User: The target is the phosphonate C-P lyase system protein PhnG, from Micrococcales.

Target sequence: MSSTDAIAERQQWMAVLALAEVSELSAAWEAWEEKPQVERIRGPESGIVMVRGRIGSGGDRFNLGEATVVRASVRLSGGPLNEDAFGHSYVLGSNPDHAWYSAVFDGMLATTQLREKVQQAVIRPLQHAHELREAAALADAQSTKVDFLTFAREN

Starting minibinder: GIYIEVDDVIEELNELAEQGKLSDSRKELFEYREEKYKELLENGASPEDILRVVLDLLKLYIPVASQ

Structure prediction before any mutation:
Amino acid sequence: MSSTDAIAERQQWMAVLALAEVSELSAAWEAWEEKPQVERIRGPESGIVMVRGRIGSGGDRFNLGEATVVRASVRLSGGPLNEDAFGHSYVLGSNPDHAWYSAVFDGMLATTQLREKVQQAVIRPLQHAHELREAAALADAQSTKVDFLTFAREN
Amino acid sequence: GIYIEVDDVIEELNELAEQGKLSDSRKELFEYREEKYKELLENGASPEDILRVVLDLLKLYIPVASQ
């Protein structure tokens, strides 16, 4: 069985969880029936990432600023699970609940017992919601460009 | 501490786009934000303005950084 396919699948759901709104994750967890028990192994804990990049065209690099990240690891047990499972998260921002929910769903997705159900009931709706937000953001950017071009032609 | 280099983020996002691993809307947002970033560099924009665009690029990137 291809380990590359398993890695790609996990990358997909971790991306969806990281980009979801915390309120969406909270609602999905609250609605979930037959929850496994969740034990915190590490965190949620905050960290700082230094963002380095260029200023101007000269090629010199500077610290542009800092971004906060939150990490969490959890152990899942009981409920529908035959064995303990582990979930992890690494999320941009400062919200410990975001990291907690992401780690919990990651752990559930790692199990054959829950993977398909979480994919269909949680991941796919969250991905769709995120795609709508991305499309709206892109449309707003394009609308500003079109408005300028239309205005310039009429004057 | 941990460092993120903007040029590495952009390079990795380009690789993901070439591999077909970005949705159409995410690829278009990446391209738009990358153009904005380049414009800010050429115009000598403030570090604060540059960082704002870079944070938007990081939102597109972070899911892969967790691996």

All structures and outcomes here come from computational prediction, not from experiment.

The first design mutates binder Leu29 to Met and Ala65 to Pro. Leu29 rests on target Glu134, Ala137 and Leu138, while Ala65 has no stable contact. What happens?

Advisor: Predicted binding is essentially unchanged, so the starting design remains the current lead. Met29 keeps only target Glu134, and Pro65 grazes target Arg10 and Met14.

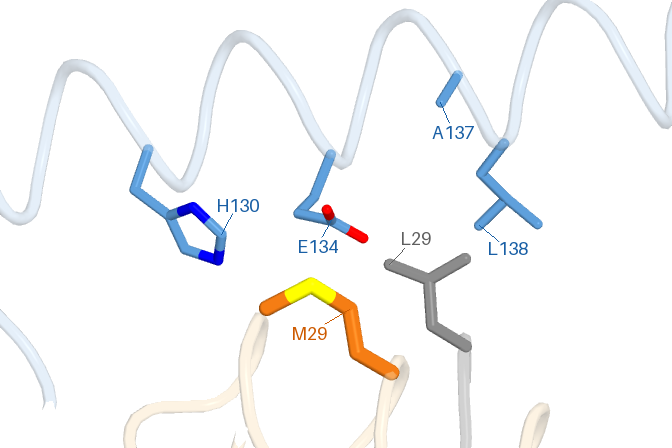
Binder Leu29 to Met beside target Glu134, Ala137 and Leu138, with the old side chain gray, the new one orange and the target blue. Throughout, dashed lines are the polar contacts of just the one model drawn; a bond that most other predictions lack is treated as absent in the text.

User: What about Tyr3 to Trp with Glu5 to Phe, in the binder's strand? Tyr3 lies against target Met50 and Arg52, and Glu5 forms salt bridges with target Arg52 and Arg61.

Advisor: The pair is predicted to impair binding and is dropped. No reliable pose emerges. Losing the negative charge beside the arginines may contribute, though Trp3 could also be responsible.

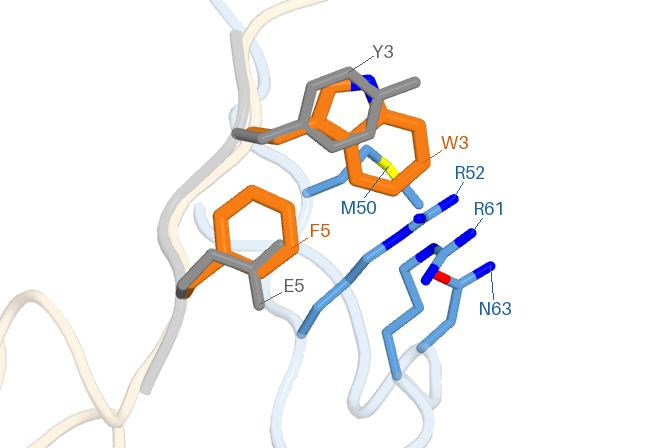
Tyr3 to Trp and Glu5 to Phe, with target Met50, Arg52 and Arg61.

User: And Glu28 to Gln? Glu28, in the binder's second helix, leans on target Leu138.

Advisor: It makes little predicted difference and is not kept. Gln28 touches the same leucine, which suggests that this contact does not need a charge.

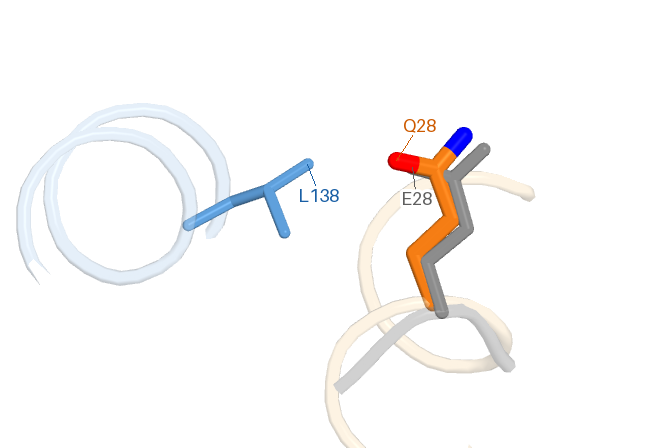
Glu28 to Gln beside target Leu138.

User: Next come Ile2 to Leu, Val6 to Ile, Arg26 to Ser and Leu51 to Ala. Ile2 and Val6 make backbone hydrogen bonds to target Met50 and Arg52, respectively. Arg26 skims target Ala15, Leu19 and Glu134, and Leu51 sits on target Val51 and Leu64.

Advisor: Together they are predicted to impair binding, so the current lead stands. The binder cannot be placed with confidence. Alanine might leave a hydrophobic gap at position 51, but no mutation can be singled out.

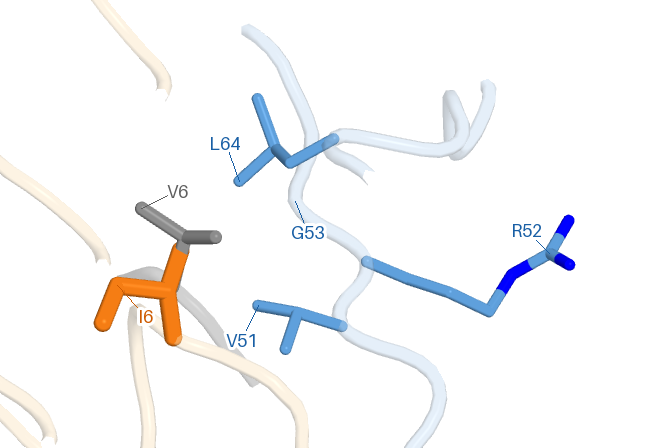
Val6 to Ile near target Val51, Arg52, Gly53 and Leu64.

User: What of Tyr3 to Glu with Leu51 to Phe? Tyr3 touches target Met50 and Arg52, and Leu51, in the binder's third helix, touches target Val51 and Leu64.

Advisor: This design is predicted to improve binding and becomes the current lead. Glu3 retains target Met50, while Phe51 keeps the leucine's partners and adds target Gly65 and Glu66. The broad ring probably covers more of the target's sheet, although Glu3 may share the credit.

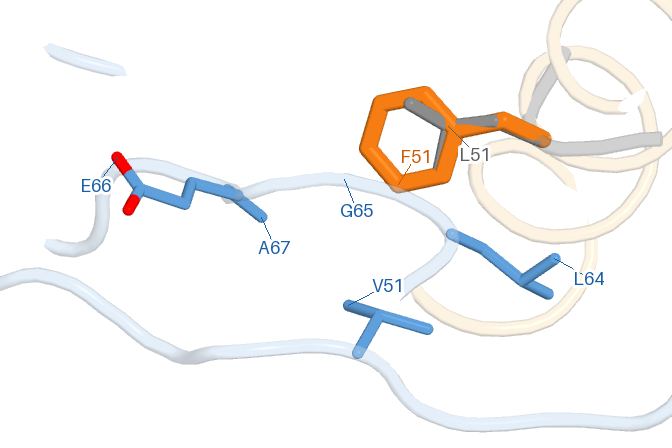
Leu51 to Phe with target Val51, Leu64, Gly65, Glu66 and Ala67.

User: Suppose Glu5 goes to Val, from its place bridging target Arg52 and Arg61?

Advisor: Valine is predicted to impair binding and is discarded. It still touches target Arg61 but cannot form a salt bridge. Binder Asp7 also loses its bridge to that arginine, while binder Glu3 gains one to target Arg52. This positive patch seems to favor an acid at position 5.

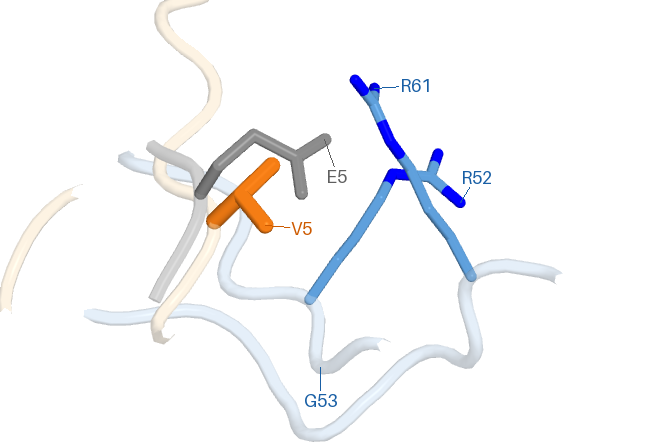
Glu5 to Val beside target Arg52 and Arg61.

User: How about Glu39 to Asp and Leu41 to Trp, in the second helix? Glu39 brushes target Phe148, and Leu41 meets target Arg54, Ile55 and Gly56.

Advisor: The current lead stays, since these mutations are predicted to impair binding. Asp39 has no lasting contact. Trp41 lies on target Ile55 and Phe62, while binder Pro47 and Ile50 lose target Ile55, so the bulky ring may disturb nearby packing.

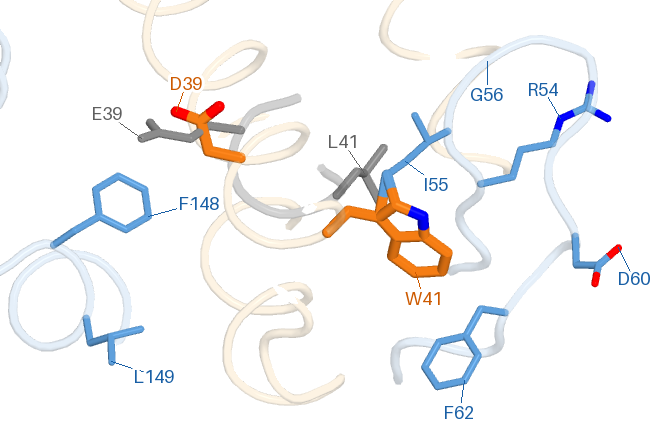
Leu41 to Trp and Glu39 to Asp, with target Arg54, Ile55, Phe62 and Phe148.

User: Now take Arg26 to Lys, Glu48 to Ser, Val54 to Gly and Pro63 to Gly. Arg26 lightly touches the target's helices, including Glu134, and Glu48 has no regular partner. Val54 grazes target Val51 and Leu64, and Pro63 rests on target Ala15 and Ala18.

Advisor: The set is predicted to improve binding greatly, and all four mutations enter the current lead. Lys26 forms a salt bridge with target Glu134, Gly63 just reaches target Leu19, and Ser48 and Gly54 make no steady contact. The binder shifts, bringing its Phe51 onto target Ala67, its Ile62 onto target Leu19 and its Glu28 into a hydrogen bond with target Gln142. Smaller side chains may permit this new seating, but the individual contributions are unknown.

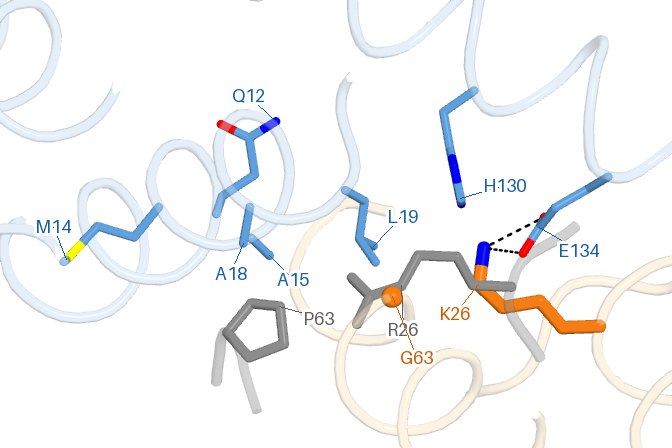
Arg26 to Lys and Pro63 to Gly, with target Ala15, Ala18, Leu19 and Glu134.

User: What follows from Ile4 to Gln and Leu60 to His? Ile4 contacts target Val49 and pairs its backbone with target Met50 and Arg52. Leu60 only brushes target Glu134.

Advisor: They are predicted to impair binding severely and are left out. There is no dependable pose. Both replace hydrophobic side chains with polar ones, which could weaken the interface or the binder's own fold.

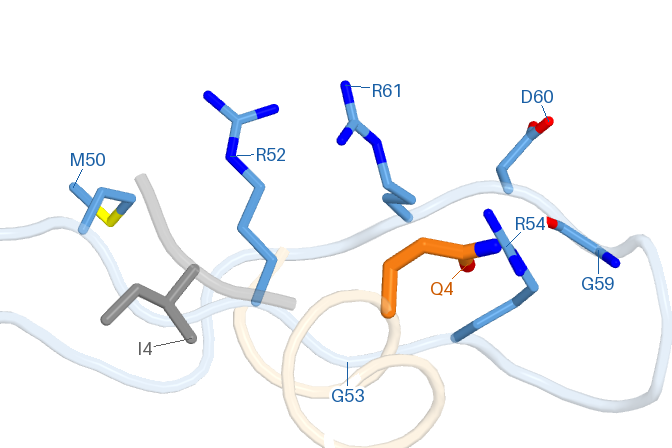
Ile4 to Gln, laid onto the earlier design's pose, near target Met50, Arg52 and Arg61.

User: Consider Val6 to Glu, Asp7 to Met, Glu28 to Asp and Phe51 to Tyr. Val6 and Asp7 hydrogen-bond to the backbone of target Arg52 and Arg54, respectively. Glu28 meets target Leu138 and Gln142, and Phe51 covers target Val51 and Leu64 through Ala67.

Advisor: This combination is also predicted to impair binding heavily, and it is rejected. Without a trustworthy pose the cause is unclear, though a new charge at position 6 or a hydroxyl at 51 could be costly to bury.

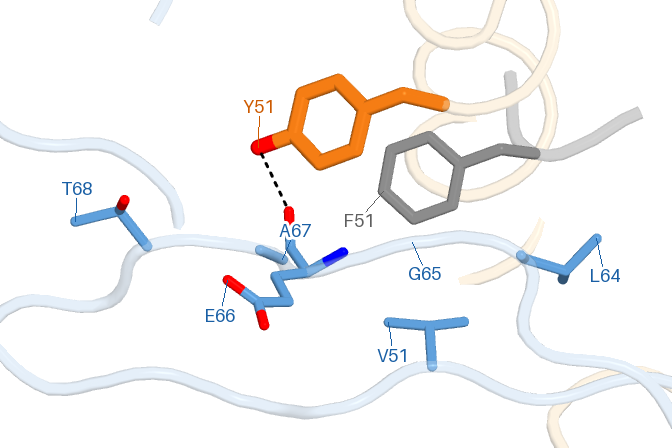
Phe51 to Tyr with target Val51 and Leu64 through Thr68.

User: And Lys26 to Arg with Gly63 to Ala? Lys26 packs against and forms a salt bridge with target Glu134, while Gly63 skims target Leu19.

Advisor: The two are predicted to impair binding, so lysine and glycine stay. Arg26 keeps the bridge without the packing, and Ala63 grazes target Leu19, His130 and Glu134. Binder Ser66 loses target Ala15, Val16 and a backbone hydrogen bond to target Gln127. The added methyl may nudge the third helix, though arginine could matter too.

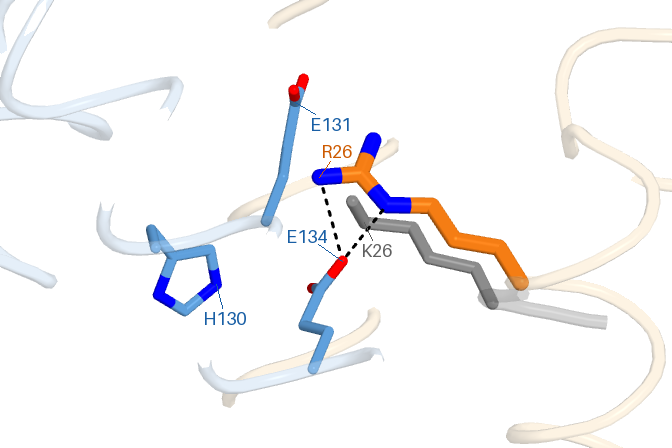
Lys26 to Arg near target His130, Glu131 and Glu134.

User: What does Ser25 to Thr do? Ser25, in the second helix, makes only glancing contact with target Glu134 and Leu138.

Advisor: Threonine is predicted to improve binding and joins the current lead. It settles against both residues, and binder Lys59 gains contact with target Leu19. The extra methyl likely fills a small gap against the target's helix.

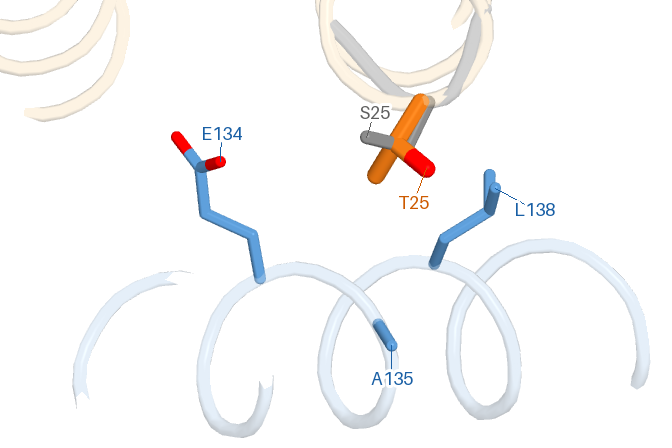
Ser25 to Thr beside target Glu134, Ala135 and Leu138.

User: Then there are Leu29 to Phe and Ser66 to His. Leu29 lies on target Glu134, Ala137 and Leu138. Ser66, near the binder's C-terminus, touches target Ala15 and hydrogen-bonds to target Gln12 and Gln127.

Advisor: These are predicted to impair binding sharply, and neither is retained. Phe29 keeps only target Leu138, and His66 moves to target Gln11, giving up the hydrogen bonds. Either ring may be too large for its site.

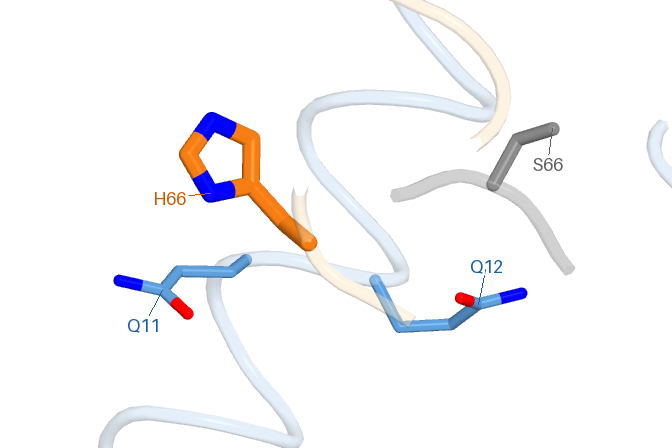
Ser66 to His, with the old binder laid onto the new pose, near target Gln11 and Gln12.

User: What about Ser66 to Asn alone, starting from those same contacts with target Gln12, Ala15 and Gln127?

Advisor: It too is predicted to impair binding, so serine stays. Like histidine, Asn66 ends up against target Gln11 without the hydrogen bonds. Polarity alone seems insufficient, and serine's small size probably matters.

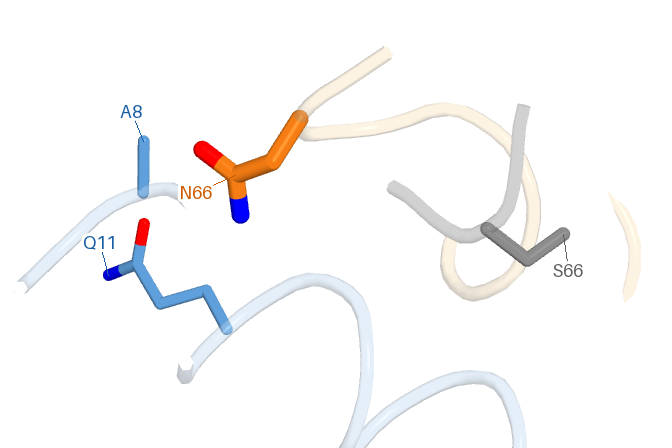
Ser66 to Asn, with the old binder laid onto the new pose, near target Ala8 and Gln11.

User: How do Asp7 to Ala and Gly63 to Asn fare? Asp7 hydrogen-bonds to the backbone of target Arg54, and Gly63 sits just within reach of target Leu19.

Advisor: They are predicted to impair binding greatly and are set aside. Ala7 loses its contact. Asn63 presses on target Leu19 and hydrogen-bonds to target His130 and Glu134, but binder Ile62 loses that leucine and binder Ser66 loses its backbone bond to target Gln127. As with alanine, a side chain at 63 may displace its neighbors, although the lost Asp7 bond could also explain the result.

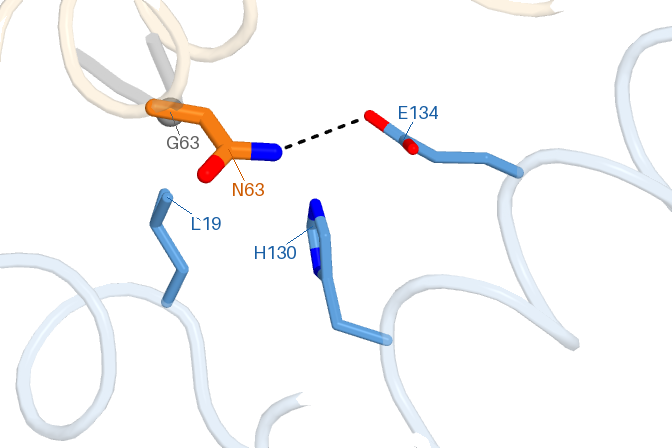
Gly63 to Asn with target Leu19, His130 and Glu134.

User: And Ile4 to Met with Glu28 to Arg? Ile4 touches target Val49 and pairs with target Met50 and Arg52. Glu28 contacts target Leu138 and hydrogen-bonds to target Gln142.

Advisor: Predicted binding holds about level, and the current lead is unchanged. Met4 preserves the backbone pairing and packs against target Val51 instead. Arg28 keeps target Leu138 without the hydrogen bond, again suggesting that charge matters little there.

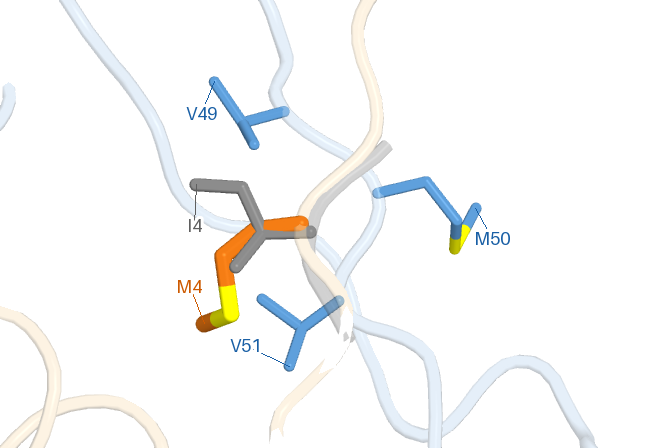
Ile4 to Met with target Val49, Met50 and Val51.

User: Which design is best overall, and what does this target want?

Advisor: The best carries Tyr3 to Glu, Ser25 to Thr, Arg26 to Lys, Glu48 to Ser, Leu51 to Phe, Val54 to Gly and Pro63 to Gly. It is predicted to bind far better than the start, with a confidently modelled interface.

Final sequence: GIEIEVDDVIEELNELAEQGKLSDTKKELFEYREEKYKELLENGASPSDIFRVGLDLLKLYIGVASQ

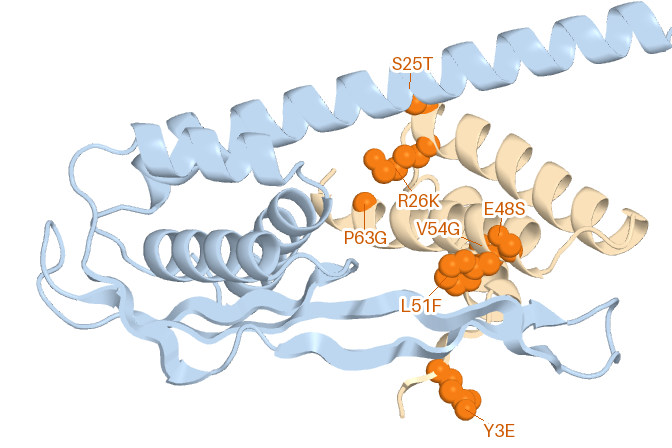
The final complex, with the target pale blue, the binder pale orange and side chains that differ from the start as orange spheres.

The predictions favor a binder whose Ile2, Ile4 and Val6 pair their backbones with target Met50 and Arg52. Position 4 appears to suit a hydrophobic side chain, while binder Glu3, Glu5 and Asp7 complement target Arg52, Arg61 and the Arg54 backbone. Binder Phe51 supplies a broad nonpolar face over target Val51 and Leu64 through Ala67.

Against the target's helices, they favor binder Thr25 and Leu29 on target Glu134 and Leu138, and binder Lys26 bridging to that glutamate. Binder Gly63 seems to leave room for Ile62 to meet target Leu19 and for the small Ser66 to bond with target Gln12 and Gln127. Position 28 tolerates varied charge.

The clearest predicted penalties come from replacing the acid at binder position 5 and enlarging Ser66. Polar residues at 4, bulky rings at 29 or 41 and side chains at 63 also look unfavorable, though each appears only alongside other mutations.